The target is a putative zinc ribbon domain-containing protein from Euryarchaeota.

Target sequence: MGSRCIRTCQSCGMPMDSEDDFGTEADGALSDDYCTHCYQNGAFTEPDITIDGMAKVCGAIMSQLYAIPQKKAEEFSREQLSCLKRWAGREVAVCGSCGMPLLRDEDAGTEADGSLSAEYCTYCYRDGAFTEPDLTGEQAVMKYAPMMASNLGIPPLEAEEMVRQYLSTLPRWRE

Starting binder sequence: HRMTKLYQVAIMTYHLKMLMKNPNSPETKRKIKRLIEKISKILRELYGADSPEAQYHIDELKKI

Folding the sequences together gives this model.
Amino acid sequence: MGSRCIRTCQSCGMPMDSEDDFGTEADGALSDDYCTHCYQNGAFTEPDITIDGMAKVCGAIMSQLYAIPQKKAEEFSREQLSCLKRWAGREVAVCGSCGMPLLRDEDAGTEADGSLSAEYCTYCYRDGAFTEPDLTGEQAVMKYAPMMASNLGIPPLEAEEMVRQYLSTLPRWRE
Amino acid sequence: HRMTKLYQVAIMTYHLKMLMKNPNSPETKRKIKRLIEKISKILRELYGADSPEAQYHIDELKKI
Repeated sequence: MGSRCIRTCQSCGMPMDSEDDFGTEADGALSDDYCTHCYQNGAFTEPDITIDGMAKVCGAIMSQLYAIPQKKAEEFSREQLSCLKRWAGREVAVCGSCGMPLLRDEDAGTEADGSLSAEYCTYCYRDGAFTEPDLTGEQAVMKYAPMMASNLGIPPLEAEEMVRQYLSTLPRWRE
Repeated sequence: HRMTKLYQVAIMTYHLKMLMKNPNSPETKRKIKRLIEKISKILRELYGADSPEAQYHIDELKKI
């Protein structure tokens, strides 16, 4: 099949069809992978942005430009980003208290200064503190096990043991 | 693909907004001009070179 020569930025997905579009390595050489807006002097210009953060910004712009529902535009943007080298193969973080996947920024809890927690979800952790600070590990097992049993169609005691074993691996409980 | 081009316009618009926060250097002005050229090209491909839709989006782009 005939070759397509236009490269796509492996951080943001924009086309790189002239030398001016390419980012630079620390020694000044053109990057093979990244555009000048994402990558300069061997480093990402926004090293702390998350895939969800970039997807939300792009999705908001798409929604405004094209009258597409914002949630759908964000999902499409995330799909475009997820295959790019910068984002591919990243492990999904899980809440260190309840184990839910932290797929979107709003899944994350908040620290006292309002910044997003890297470890806990919004349901377990807000304003720098657990929402249920007195919850014990065994109480958490008993809280979560009924849903596990229902979702998996397994006996309640089996669900309790599965939940107990899983929670024991999570930061909040592993002590 | 049409959705992929729509996405590319959006991400380049994001880059443009970031550059416009500190637009004064000659390097930044060149990058701004280049992005406007790239976005305008794709908009004309999507909507047609003389279409009111392409011109509307290009005009909105210049307000950034």

All structures and outcomes here were computed rather than measured, and experiments might show different effects on binding.

The first trial put glutamate in place of binder Ala10 and tyrosine in place of Lys31, and scored far below the starting design, which remained the baseline. The variant could not be placed reliably on the target. Ala10, in the first helix, had rested against target Ile61 and Met62, where a charge would probably be costly to bury, although the pairing obscured each edit's share.

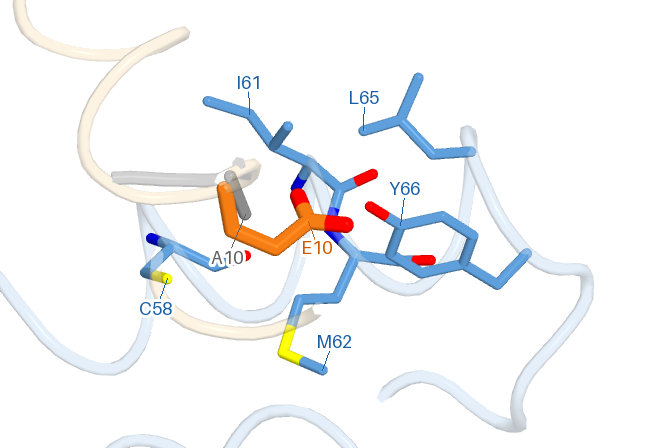
Glutamate (orange) in place of Ala10 (gray), overlaid on the earlier pose, with target Cys58, Ile61, Met62, Leu65 and Tyr66 in blue. Dashes in these pictures mark polar contacts in a single prediction; only those that persist from model to model count as bonds in the text.

Tyrosine in place of Lys31, tried alone, gave a predicted loss. From the second helix, both side chains hydrogen-bonded to target Thr36 and lay against Thr36 and His37, so the contacts left the loss unexplained. Its smaller size suggested that Glu10 had contributed to the first result.

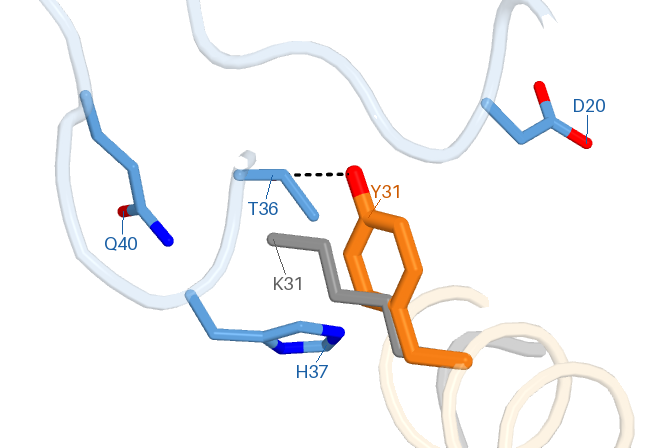
Tyrosine in place of Lys31, near target Thr36 and His37.

With lysine in place of Met18 and methionine in place of Lys38, the binder scored about level with the baseline, and neither edit was kept. Lys18 turned a marginal contact with target Glu46 into a salt bridge. Met38 packed against the target but gave up lysine's salt bridges to Asp17 and Asp21 and its hydrogen bond to the Pro15 backbone. The two effects may have cancelled.

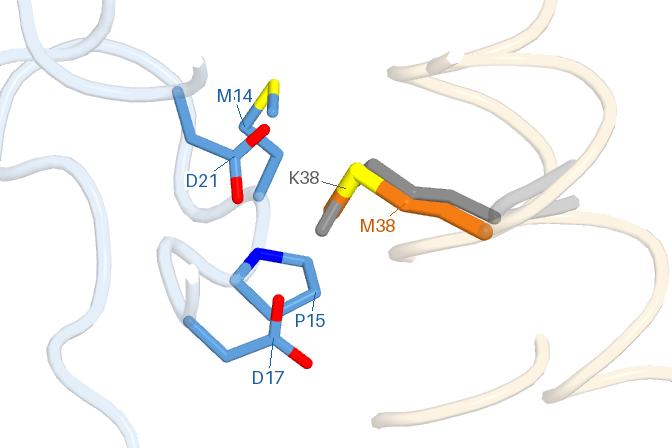
Methionine in place of Lys38, with target Met14, Pro15, Asp17 and Asp21.

Phenylalanine in place of Tyr47, in the second helix, left the prediction essentially unchanged and was not retained. A glancing contact with target Tyr66 disappeared, as did the backbone hydrogen bond from binder Leu6 to that residue. The hydroxyl at position 47 appeared dispensable.

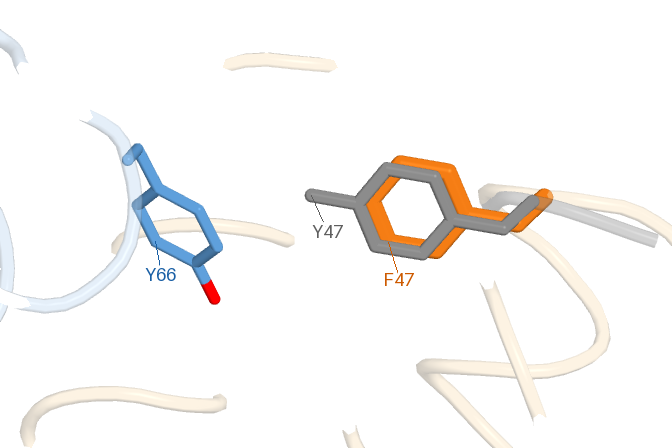
Phenylalanine in place of Tyr47, near target Tyr66.

Leucine in place of Lys38 brought a large predicted loss. No dependable pose emerged, but leucine could not have reproduced lysine's bonds to target Pro15, Asp17 and Asp21. Methionine had lacked them too, and may have been tolerated through its flexibility or the accompanying Lys18.

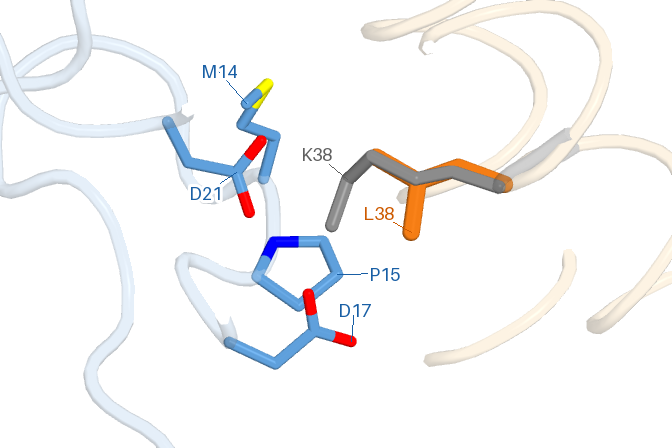
Leucine in place of Lys38, overlaid on the earlier pose beside target Pro15, Asp17 and Asp21.

Valine in place of His15 scored below the baseline. The histidine, on the first helix, had leaned against target Cys12 and His37. A short, branched side chain might not span that surface, though the variant's placement was too uncertain to tell.

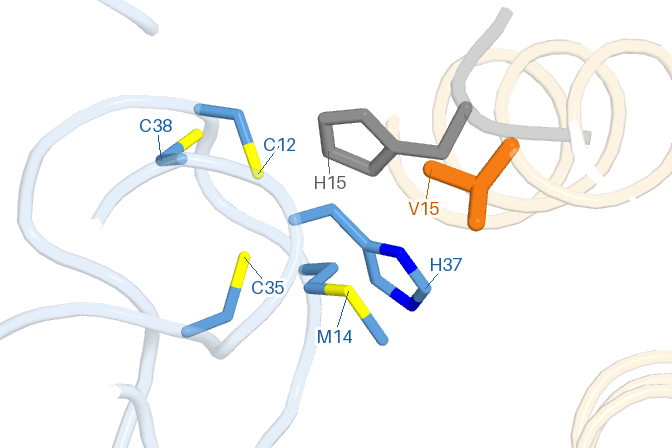
Valine in place of His15, near target Cys12, Cys35, His37 and Cys38.

The next trial combined isoleucine in place of Met3 with arginine in place of Gln8, for a predicted loss. Ile3 kept the contact with target Phe76 and added Met62. Arg8 stayed against target Pro15 but lacked glutamine's hydrogen bond to the Gly13 backbone, and binder Leu6 lost its bond to target Tyr66. Added packing apparently did not compensate, but neither edit could be singled out.

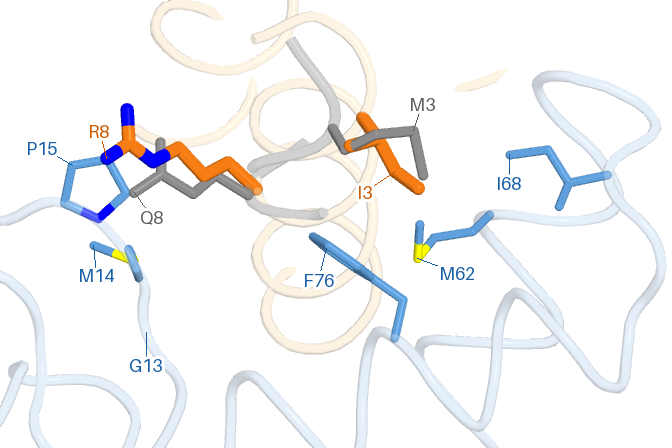
Arginine in place of Gln8 and isoleucine in place of Met3, with target Gly13, Pro15, Met62 and Phe76.

Leucine in place of Ala10 fell far below the baseline. The bound arrangement became uncertain, even though leucine matched the nonpolar character of target Ile61 and Met62. Together with the glutamate variant, this suggested room for only a small side chain.

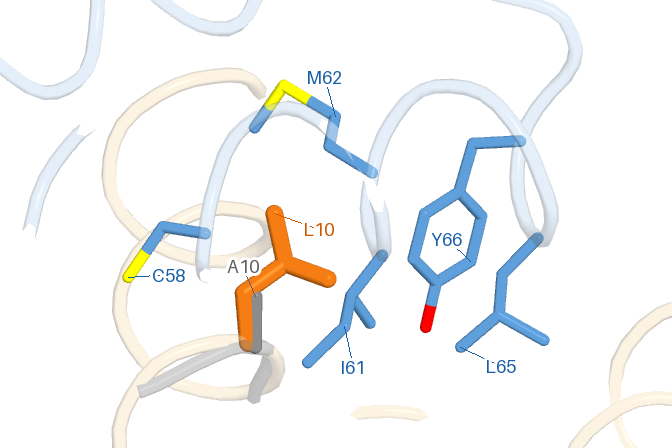
Leucine in place of Ala10, near target Cys58, Ile61 and Met62.

Tryptophan in place of Val9 produced a large predicted loss. Valine had only grazed target Leu65 and Tyr66. The indole may have been too bulky for this edge of the interface, but there was no trustworthy pose to confirm it.

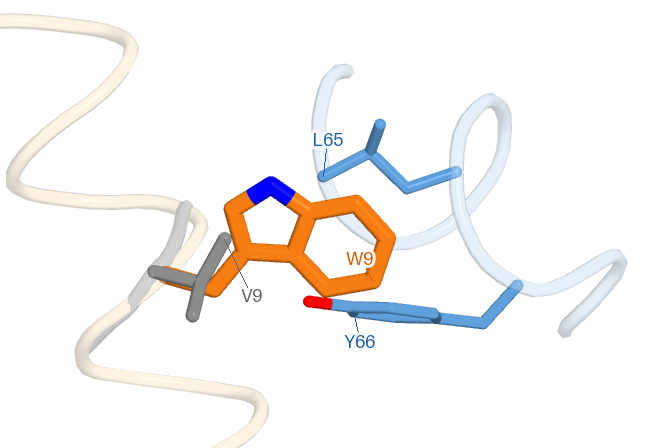
Tryptophan in place of Val9, overlaid on the earlier pose beside target Leu65 and Tyr66.

Methionine in place of Ile11 scored above the starting design and became the baseline. It retained isoleucine's contacts with target Cys12, Met54 and Cys58 while giving up Met14. With no new partner, the benefit may have come from an unbranched, flexible chain fitting this sulfur-rich patch more comfortably.

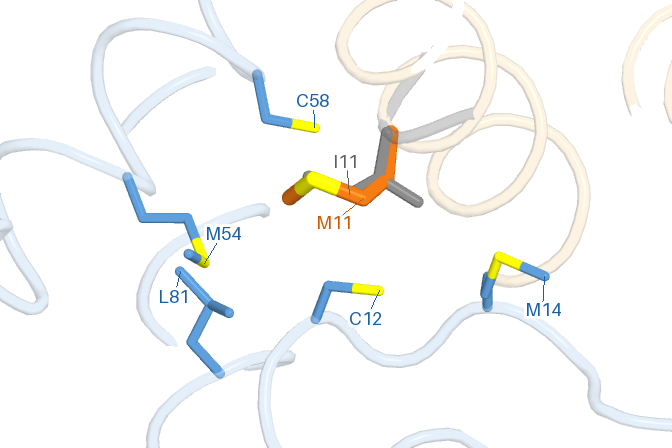
Methionine in place of Ile11, among target Cys12, Met14, Met54 and Cys58.

Arginine in place of Lys17, together with lysine in place of Met18, yielded a predicted gain, and both were carried forward. The old residues had scarcely reached the target. Arg17 now hydrogen-bonded to target Gln64, and Lys18 again formed a salt bridge with Glu46. Either polar link could have helped.

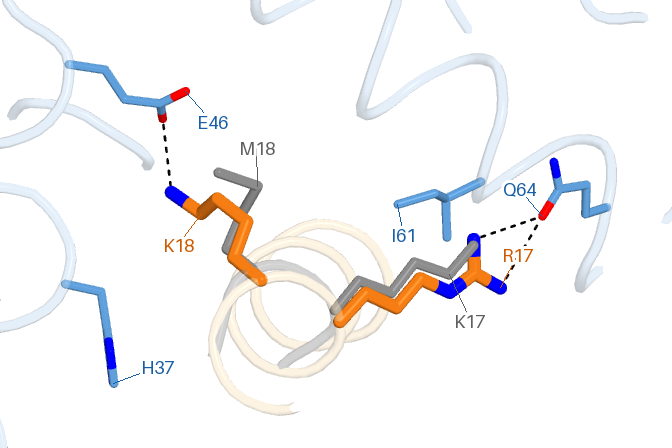
Arginine in place of Lys17 and lysine in place of Met18, with target Glu46 and Gln64.

A variant with leucine in place of Lys31 and asparagine in place of Lys38 scored far below the baseline. It had no reliable pose. Leucine could not supply the hydrogen bond to target Thr36, nor could the short, neutral asparagine supply the salt bridges to Asp17 and Asp21, so both edits were plausible causes.

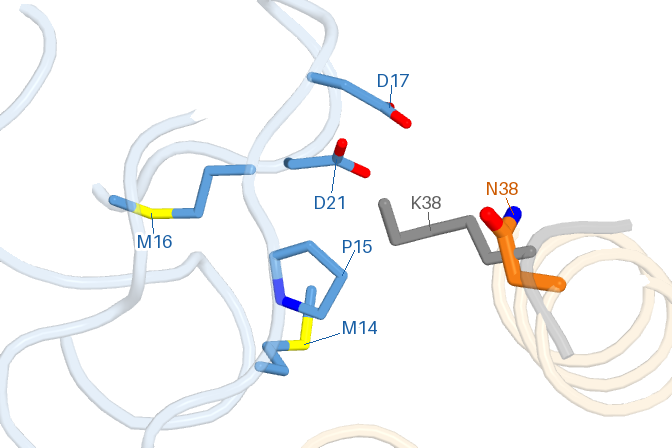
Asparagine in place of Lys38, overlaid on the earlier pose beside target Pro15, Asp17 and Asp21.

Leucine in place of Val9 gave a predicted gain and joined the baseline. It settled against target Tyr66, which valine had merely brushed. Binder Leu43 also met Tyr66, and Met3 and Leu6 reached target Ile68. This wider nonpolar contact seemingly outweighed losing Leu6's backbone hydrogen bond and binder Tyr14's contact with target Ile61.

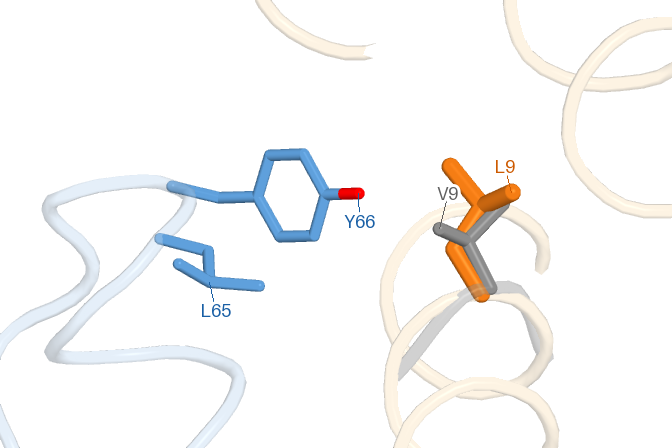
Leucine in place of Val9, beside target Leu65 and Tyr66.

With phenylalanine in place of Leu6 and alanine in place of Leu9, the design scored above the baseline and replaced it. The partners were unchanged: target Tyr66 and Ile68 for position 6, and Tyr66 for position 9. An aromatic ring may have covered that surface better while alanine made room, but neither edit was tested alone.

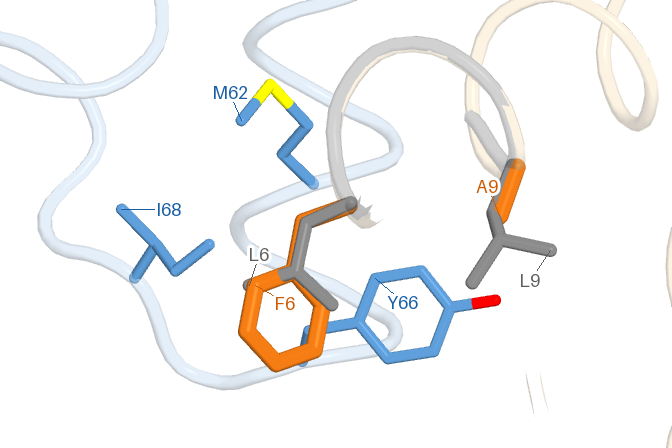
Phenylalanine in place of Leu6 and alanine in place of Leu9, with target Met62, Tyr66 and Ile68.

Glutamate in place of Tyr7 and valine in place of Ala9 led to a predicted loss. Tyr7 had hydrogen-bonded to the backbone of target Cys12 while nestling among Cys58, Met62, Phe76, Ser77 and Gln80. Glu7 lost that bond and the Cys58 and Ser77 contacts, and its charge probably suited the largely nonpolar site poorly. Val9 only skimmed target Tyr66, and binder Met3 and Phe6 left target Ile68, so the cause may have been shared.

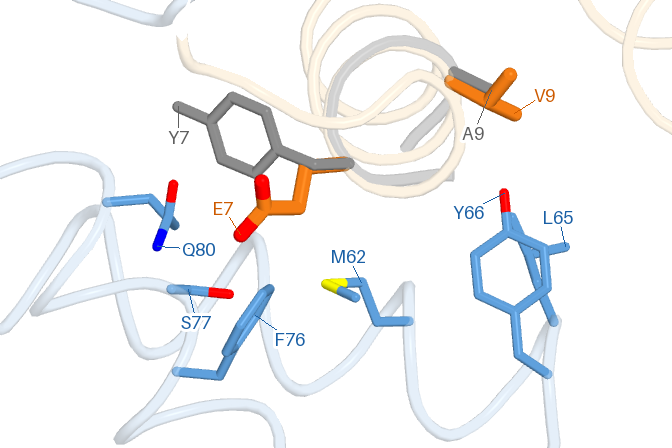
Glutamate in place of Tyr7 and valine in place of Ala9, with the old binder overlaid on the new pose near target Met62, Tyr66, Phe76 and Gln80.

Pairing tyrosine in place of Met12 with leucine in place of Tyr14 put the binder far below the baseline. Tyr12 held target Met14 but lost Pro15, while Leu14 touched target Val57 and Ile61 without tyrosine's hydrogen bond to Glu46. Binder Gln8 and Lys38 also lost their bonds to the target backbone, suggesting a disturbance beyond the edited sites.

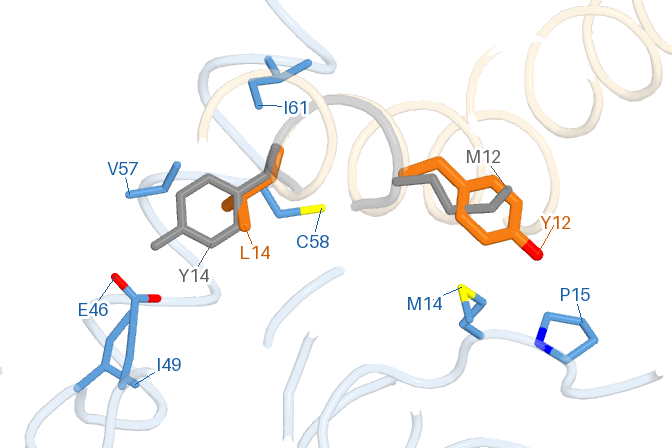
Leucine in place of Tyr14 and tyrosine in place of Met12, with target Met14, Pro15, Glu46 and Val57.

Alanine in place of Tyr47 scored below the baseline. Only a faint contact with target Tyr66 was lost, and binder His57 gained contacts with target Leu65, so the interface offered little explanation. Since phenylalanine had been tolerated, the ring may have supported the binder's own fold.

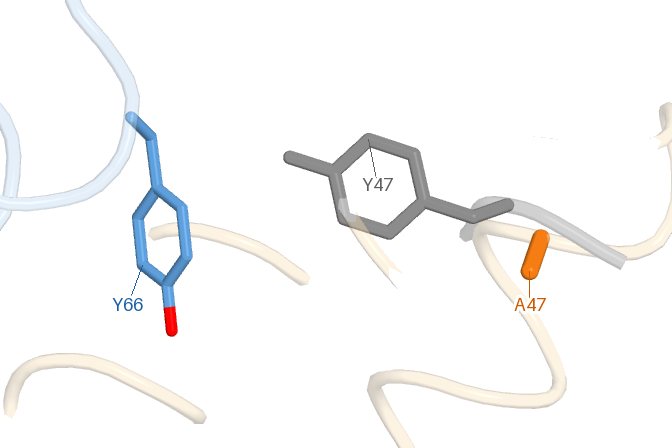
Alanine in place of Tyr47, near target Tyr66.

The best design overall carried Phe6, Ala9, Met11, Arg17 and Lys18. It scored far above the start, with a confidently predicted interface.

Final binder sequence: HRMTKFYQAAMMTYHLRKLMKNPNSPETKRKIKRLIEKISKILRELYGADSPEAQYHIDELKKI

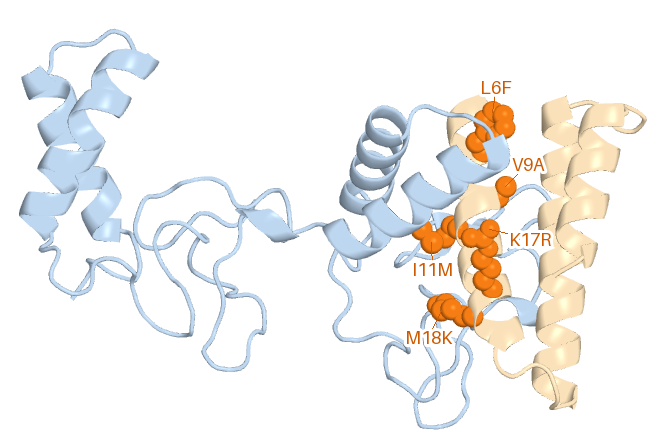
The final complex, with the target pale blue, the binder pale orange and side chains that differ from the start as orange spheres.

The predictions favored a first helix that met the target's nonpolar face with closely fitted side chains: tyrosine at binder position 7, a small alanine at 10, and flexible methionines at 11 and 12. Beside target Tyr66, they preferred Leu9 or, better still, Phe6 paired with Ala9. Polar partners surrounded this core, with binder Gln8 bonding to the target backbone, His15 lying against target His37, and Tyr14 and Lys18 engaging target Glu46. Arg17 was favored in company with Lys18, although its hydrogen bond was absent from the final model.

On the second helix, the predictions favored Lys31 toward target Thr36, positive residues such as Arg34 and Lys38 facing target Asp17 and Asp21, and an aromatic ring at 47. They disfavored bulk or charge at 10, tryptophan at 9, valine at 15, leucine at 38, and the paired edits that removed the hydrogen bonds of Tyr7, Gln8 or Tyr14.